# Recognition of a DUF6265 protein by a nanobody

The target is a DUF6265 domain-containing protein from Sphingosinithalassobacter, possibly just one domain of it, and the binder is a 125-residue nanobody. Residues are numbered sequentially along each chain, not by an antibody scheme. All structures and effects described here are computed predictions for the interface, not measurements.

Target sequence: MLRTMLLPIAALALAANQSAAPTIADVAFMAGEWGATDADGWTIEHWSQPAGGTMMGYAMSGDDSVTFREFLRIAPDAEGTLALVVTGVDLTPVAFTLTETAPNRVTFEAPEHDYPQKISYMRDGDVMVATISMADGSNPSTWEYRRR

Starting design: EVQLLESGGGLVQPGGSLRLSCAASGRTSRIFSLGWFRQAPGKGREFVATIIVNPDYTYYGDSVKGRFTISRDNSKNTAYLQMNSLRAEDTAVYYCAASYSPRQSLPSEDGYDYWGQGTQVTVSS

Computed backbone of the complex, before any changes:
């Protein structure tokens, strides 16, 4: 009985893709003031320019008054991997570790968190889309922002 | 402002079932999640279950997994808690809570902005 293993080229491609660690430059596309407005209110998300390997931000939403607010940062964690840290009204930070980058796209994950477990950003010109979901992409919620 | 009105509490025998309702009114369009907490006499508030309004995602406290089911009716801004296989330790005042916050921990009561007045559930032998 002959059994053939199908290995060679795919394995090499995967190794090559993991040779460089992402830096704050890979998420710099997020910098700026981003807004969305609908019949029920508004949402604003702000990201600073990179400085010292870090981007600081905030998100807030409301109508006649603010309904939620969050402090945000992207910076290396203790292991040197970029993480998105969200601190809301309960002041307990939640960290989502960077798992994927591409031109104008980034994904952060916290698979042990209840919800969300995945946060992604994708930019196309003056539009930025933020999506939160479970780790497998199920149960998504999406914000479509415009640059201000 | 959001107002939350619980209903459906009452007295039930062990092993029985109850269905609680939480009707949300006011500025409901940006509600991200609706949840249930309970408080037994002499105890702190305990997380029971939460449903994210759109899309529907449900999350349960360990003590109720497999016995309780949270659901909602989009057309009525109402969340439901179906409680099956009730036990004496389920006796509590059950509170509905609403959150606008998309990235807060679901079991954390500090992430919920609005609270109902509560409905009593009593499981007695």

The starting design meets the target's strands and adjoining loops with all three CDRs. In CDR1, R27 and R30 form salt bridges with the target's D63 and D38, respectively, while F32 rests on target Y115 and I132. CDR2 lies against target Y115 and the loop around N139. In CDR3, R103 pairs with target E45 and E70, and S105 and L106 hydrogen-bond to target D114.

Each variant is compared with its parent sequence, the best design up to that point.

## N to D at position 54

In the model, N to D at position 54 renders the binder less sticky toward the target. This CDR2 asparagine hydrogen-bonds through its backbone to target S141. The aspartate only grazes that serine, and the binder's P55 leaves target P140. Aspartate has the same backbone, so the cost may come from a small shift of the loop.

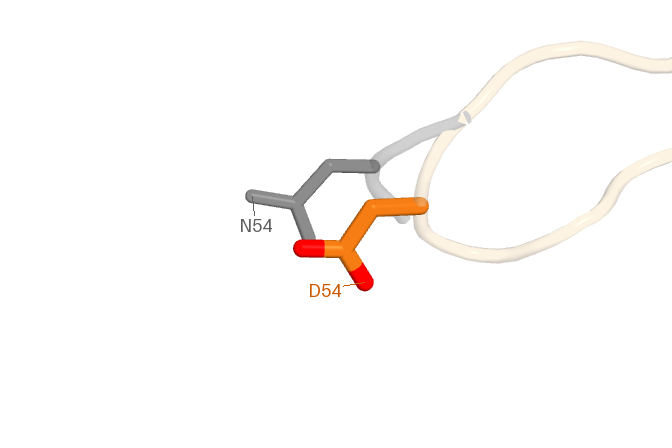
N to D at position 54, with the old side chain gray and the new one orange; target residues, blue in these close-ups, are too distant to appear here. Here and below, any dashes link polar atoms that lie close in one sampled model; the text goes by what most predictions agree on, which may be fewer bonds.

## Q to K at position 104

Q to K at position 104 counts as roughly neutral for predicted binding. In CDR3, the glutamine lies against target G88, whereas lysine forms a salt bridge with target D90, hydrogen-bonds to the backbone of T92 and touches V94. CDR1 loses some packing meanwhile, and the cost of stripping water from the charges may also offset the new bridge. The parent sequence stays.

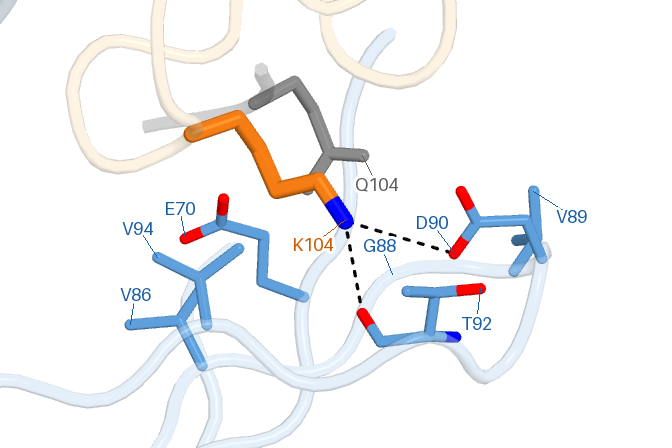
Q to K at position 104, with target G88, D90, T92 and V94.

## Y to K at position 57

With Y to K at position 57, predicted affinity falls sharply. The CDR2 tyrosine covers target Y115, M134 and N139 and hydrogen-bonds to the backbone of D114. The lysine variant cannot be placed reliably, so its contacts are unknown. A flexible, charged side chain plausibly suits this partly nonpolar patch poorly.

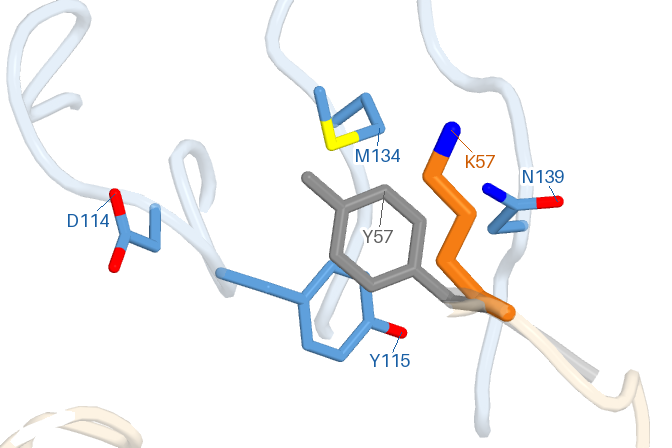
Y to K at position 57, with target D114, Y115, M134 and N139.

## R to Y at position 30

Modeling suggests that, with R to Y at position 30, the binder loses affinity. Tyrosine still packs against target D40 and G41, but a hydrogen bond replaces the salt bridge to D38, and the bonds to T43, S61 and the W42 backbone disappear. The rigid ring may fit this polar corner less well than arginine does.

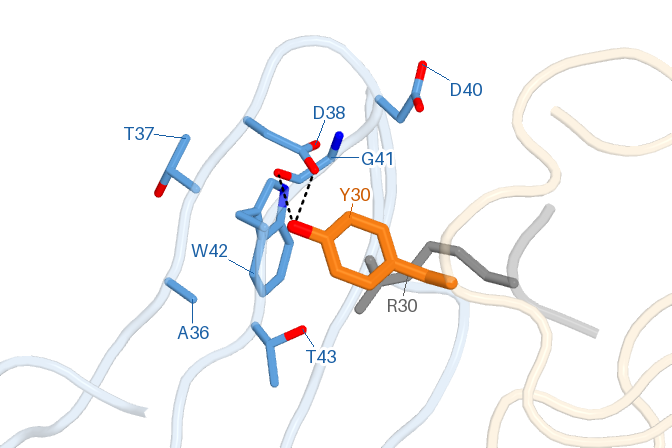
R to Y at position 30, with target D38, D40, G41, W42 and T43.

## P to T at position 107

P to T at position 107 makes the modeled binder stickier. The CDR3 proline only brushes target D114, whereas threonine packs against it and hydrogen-bonds through both backbone and side chain. Proline lacks an amide hydrogen and a hydroxyl, so supplying these donors beside a carboxylate probably explains the gain. This variant becomes the parent sequence.

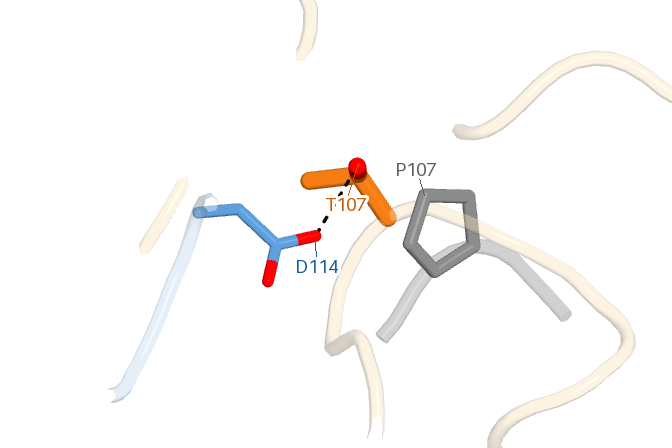
P to T at position 107, with target D114.

## L to I at position 106

L to I at position 106 is a winner for predicted binding. Both residues bond through their backbone to target D114 and touch Y115, but isoleucine also packs against D114. Branching closer to the backbone may fill this space better or steady CDR3. The mutation is carried forward.

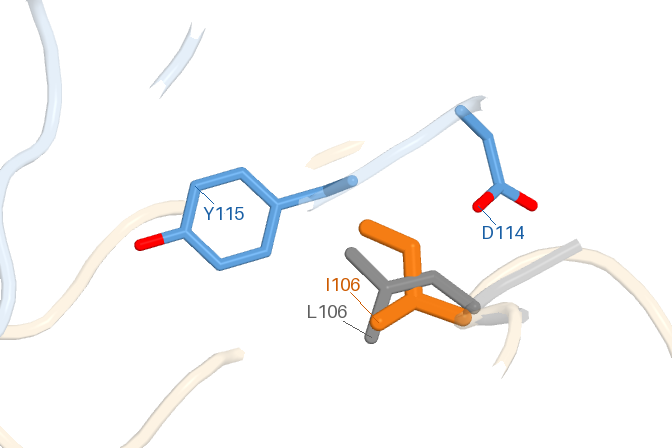
L to I at position 106, with target D114 and Y115.

## N to D at position 54, alongside T107 and I106

With N to D at position 54 introduced into the updated parent sequence, predicted affinity holds steady. Here neither residue makes a lasting target contact. The earlier penalty may therefore depend on the S141 hydrogen bond being there to lose. Asparagine stays.

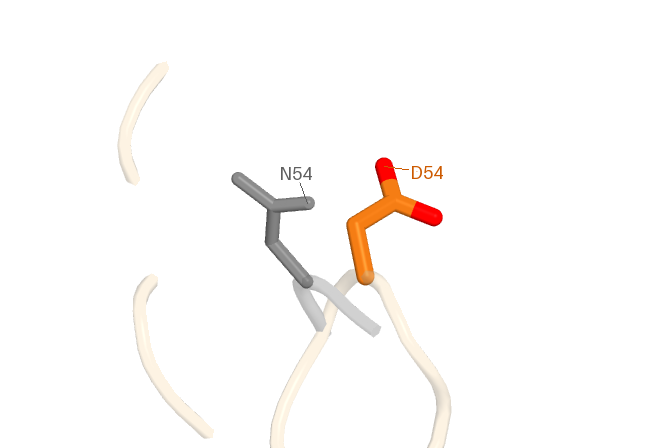
N to D at position 54, with no target residue near enough to draw.

## Y to L at position 57

Modeling indicates that Y to L at position 57 costs the binder affinity. In this parent sequence, tyrosine lies against target N139 and P140 and bonds to the P140 backbone. Leucine keeps only N139, and the binder's F32 loses touch with target Y115 and W143. The smaller side chain apparently leaves packing unreplaced in this setting, and tyrosine stays.

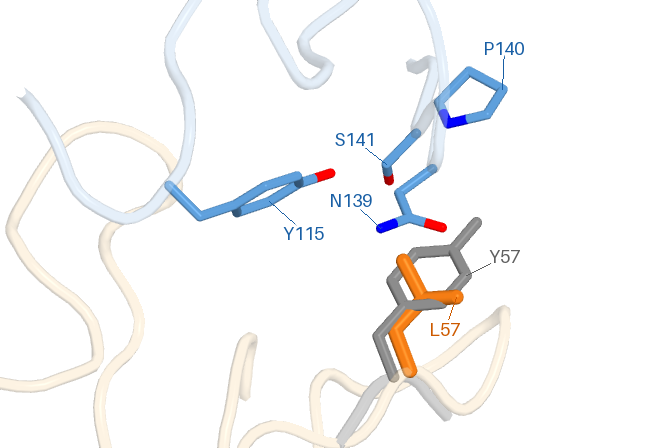
Y to L at position 57, with target Y115, N139, P140 and S141.

## Y to L at position 100, Q to M at position 104 and D to N at position 113

Together, Y to L at position 100, Q to M at position 104 and D to N at position 113 leave the modeled binder about as sticky as before. Methionine settles on target V86 and V94, which glutamine only skims. Leucine keeps target F68 but gives up T67, and the binder's S101 and P102 lose F68. The new asparagine just reaches F68. Gains and losses may cancel, and none of the mutations is kept.

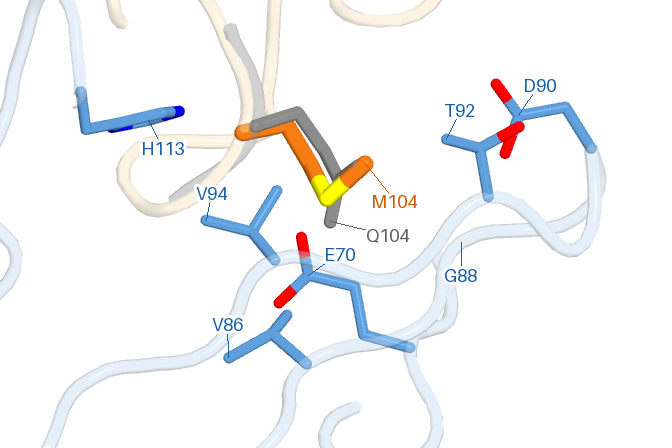
Q to M at position 104, with target V86, G88 and V94.

## Y to L at position 57, Q to M at position 104 and I to V at position 106

The combination of Y to L at position 57, Q to M at position 104 and I to V at position 106 is a winner for predicted binding. Methionine covers target V86, G88 and V94, a nonpolar surface suited to its flexible thioether. Valine retains the backbone bond and packing with target D114 but releases Y115, which the binder's L57 and P55 now contact.

Since L57 alone is unfavorable, its companions seem to compensate for it or change its surroundings. No single mutation can be credited, and all three enter the parent sequence.

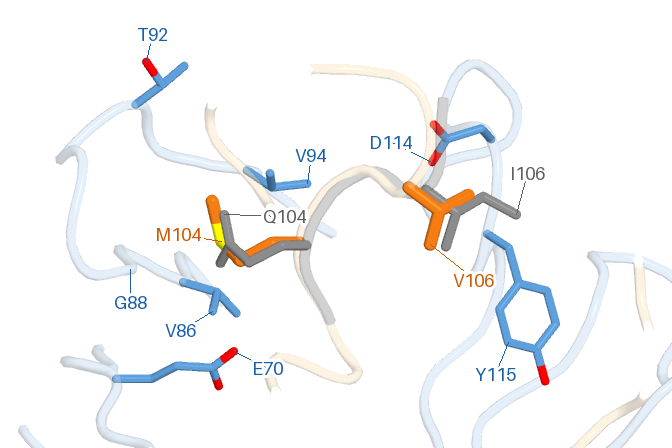
Q to M at position 104 and I to V at position 106, with target V86, G88, V94, D114 and Y115.

## F to Y at position 32

With F to Y at position 32, computed affinity falls. Both rings pack against target Y115 and I132, so the contacts do not explain the loss. One possibility is that the added hydroxyl is buried without a partner. Phenylalanine stays.

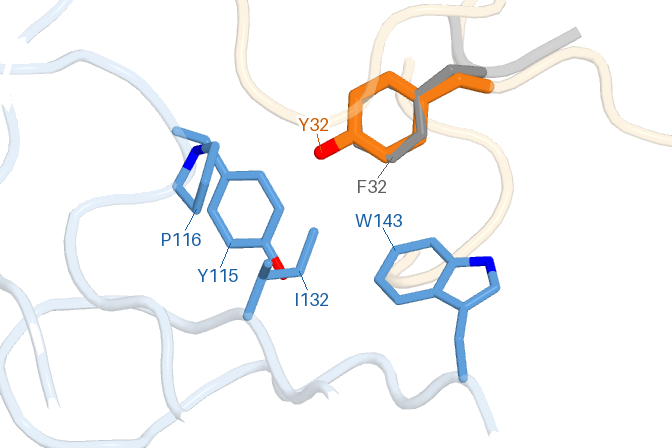
F to Y at position 32, with target Y115, P116, I132 and W143.

## F to S at position 32, R to Y at position 103 and T to N at position 107

Modeling suggests that, with F to S at position 32, R to Y at position 103 and T to N at position 107, the binder loses a great deal of affinity. Serine abandons target Y115 and I132. Tyrosine packs among target V86, F96, I119, I132 and W143 and still bonds to Y121, but forfeits the salt bridges to E45 and E70. Asparagine holds target D114 by the backbone bond alone. Leaving the glutamates unpaired is probably costly, though the blame cannot be apportioned.

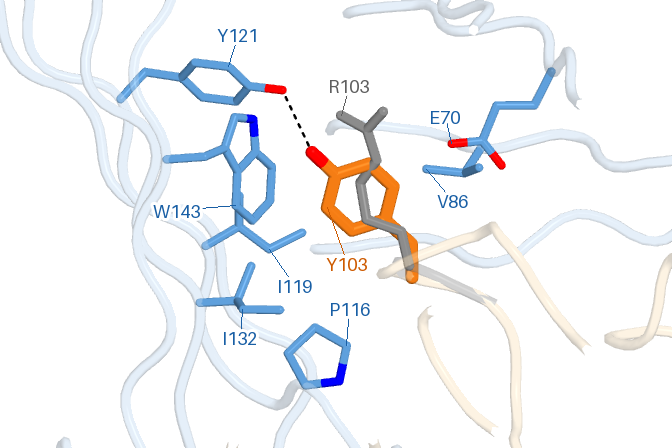
R to Y at position 103, with target E70, V86, I119, Y121, I132 and W143.

## P to L at position 55, Y to T at position 100 and Y to I at position 114

P to L at position 55, Y to T at position 100 and Y to I at position 114 jointly render the modeled binder less sticky. Leucine keeps proline's contacts with target Y115 and N139, but the neighboring N54 loses its bond to target S141, present in this parent sequence. Threonine scarcely reaches target F68, and isoleucine drops the tyrosine's light touch on T67. Thinner aromatic packing and a shifted CDR2 may both contribute.

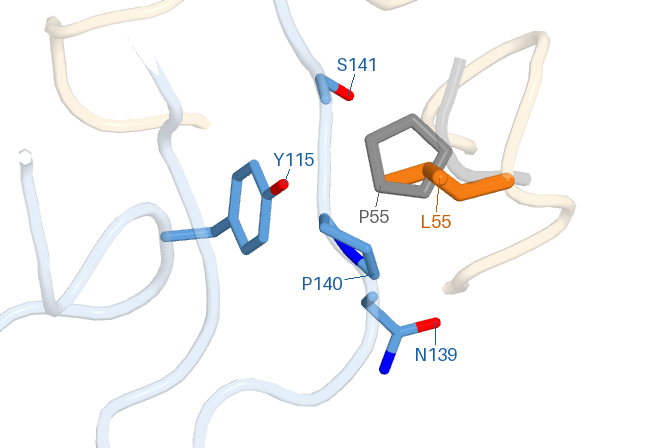
P to L at position 55, with target Y115, N139, P140 and S141.

## R to S at position 30 and P to V at position 55

R to S at position 30 with P to V at position 55 counts as neutral for predicted binding. Serine trades the salt bridge with target D38 for a hydrogen bond, while valine preserves packing on target Y115 and N139. The backbones of the binder's T28 and S29 gain bonds to target D40. Unlike tyrosine, a small residue may let CDR1 resettle and compensate. The parent sequence stands.

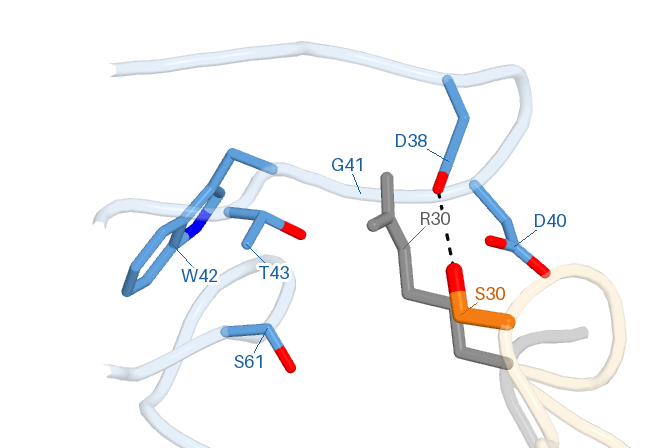
R to S at position 30, with target D38, D40, G41 and T43.

## R to N at position 27 and D to N at position 113

With R to N at position 27 and D to N at position 113, predicted affinity rises. N27 gives up the salt bridge with target D63, but still packs on D63 and T67 and adds a hydrogen bond to T67. N113 only grazes target F68, though removing a negative charge may help near this acidic surface. The binder's F32 also gains target W143, and its S101 bonds to target E70. The mutations' separate effects are unresolved, and both are kept.

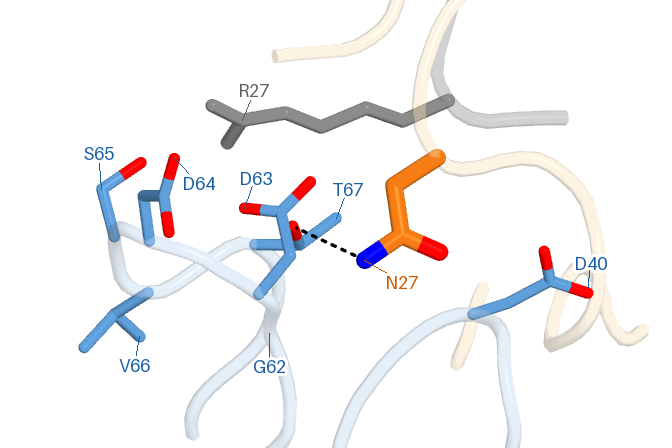
R to N at position 27, with target D40, D63 and T67.

## The resulting design

This last variant is the best overall, with a confidently modeled interface and far better predicted binding than the start. It carries N27, L57, M104, V106, T107 and N113.

Final design: EVQLLESGGGLVQPGGSLRLSCAASGNTSRIFSLGWFRQAPGKGREFVATIIVNPDLTYYGDSVKGRFTISRDNSKNTAYLQMNSLRAEDTAVYYCAASYSPRMSVTSEDGYNYWGQGTQVTVSS

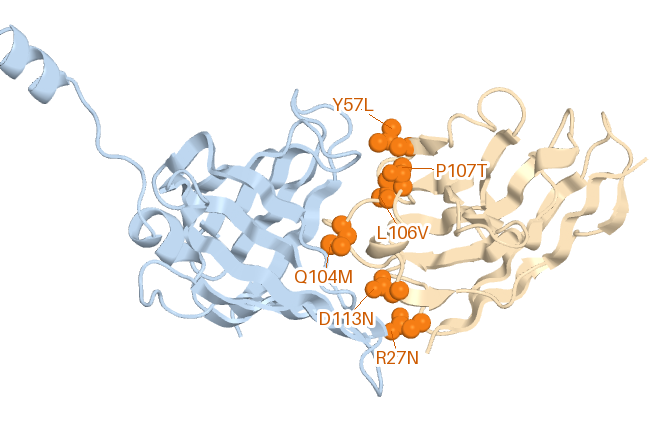
The final complex, with the target pale blue, the binder pale orange and side chains that differ from the start as orange spheres.

## What this target wants

The predictions favor a CDR3 that satisfies the target's acidic groups: arginine at 103 for target E45 and E70, and hydrogen bonding from binder positions 105 to 107 to target D114. Threonine at 107 and a beta-branched nonpolar residue at 106 suit that stretch.

Around this core, they favor phenylalanine at 32 against target Y115, I132 and W143, tyrosine at 100 on target T67 and F68, and an uncharged packing residue at 57, with leucine succeeding only alongside other mutations. Methionine at 104, over target V86 and V94, and asparagines at 27 and 113 are supported only in combination. Arginine at 30 serves target D38, although serine is tolerated together with V55.

The models discourage lysine at 57, tyrosine at 30 or 32, and giving up the side chains at 32, 103 and 107 together. Aspartate at 54 is neutral at best, and an extra salt bridge from position 104 brings no predicted benefit.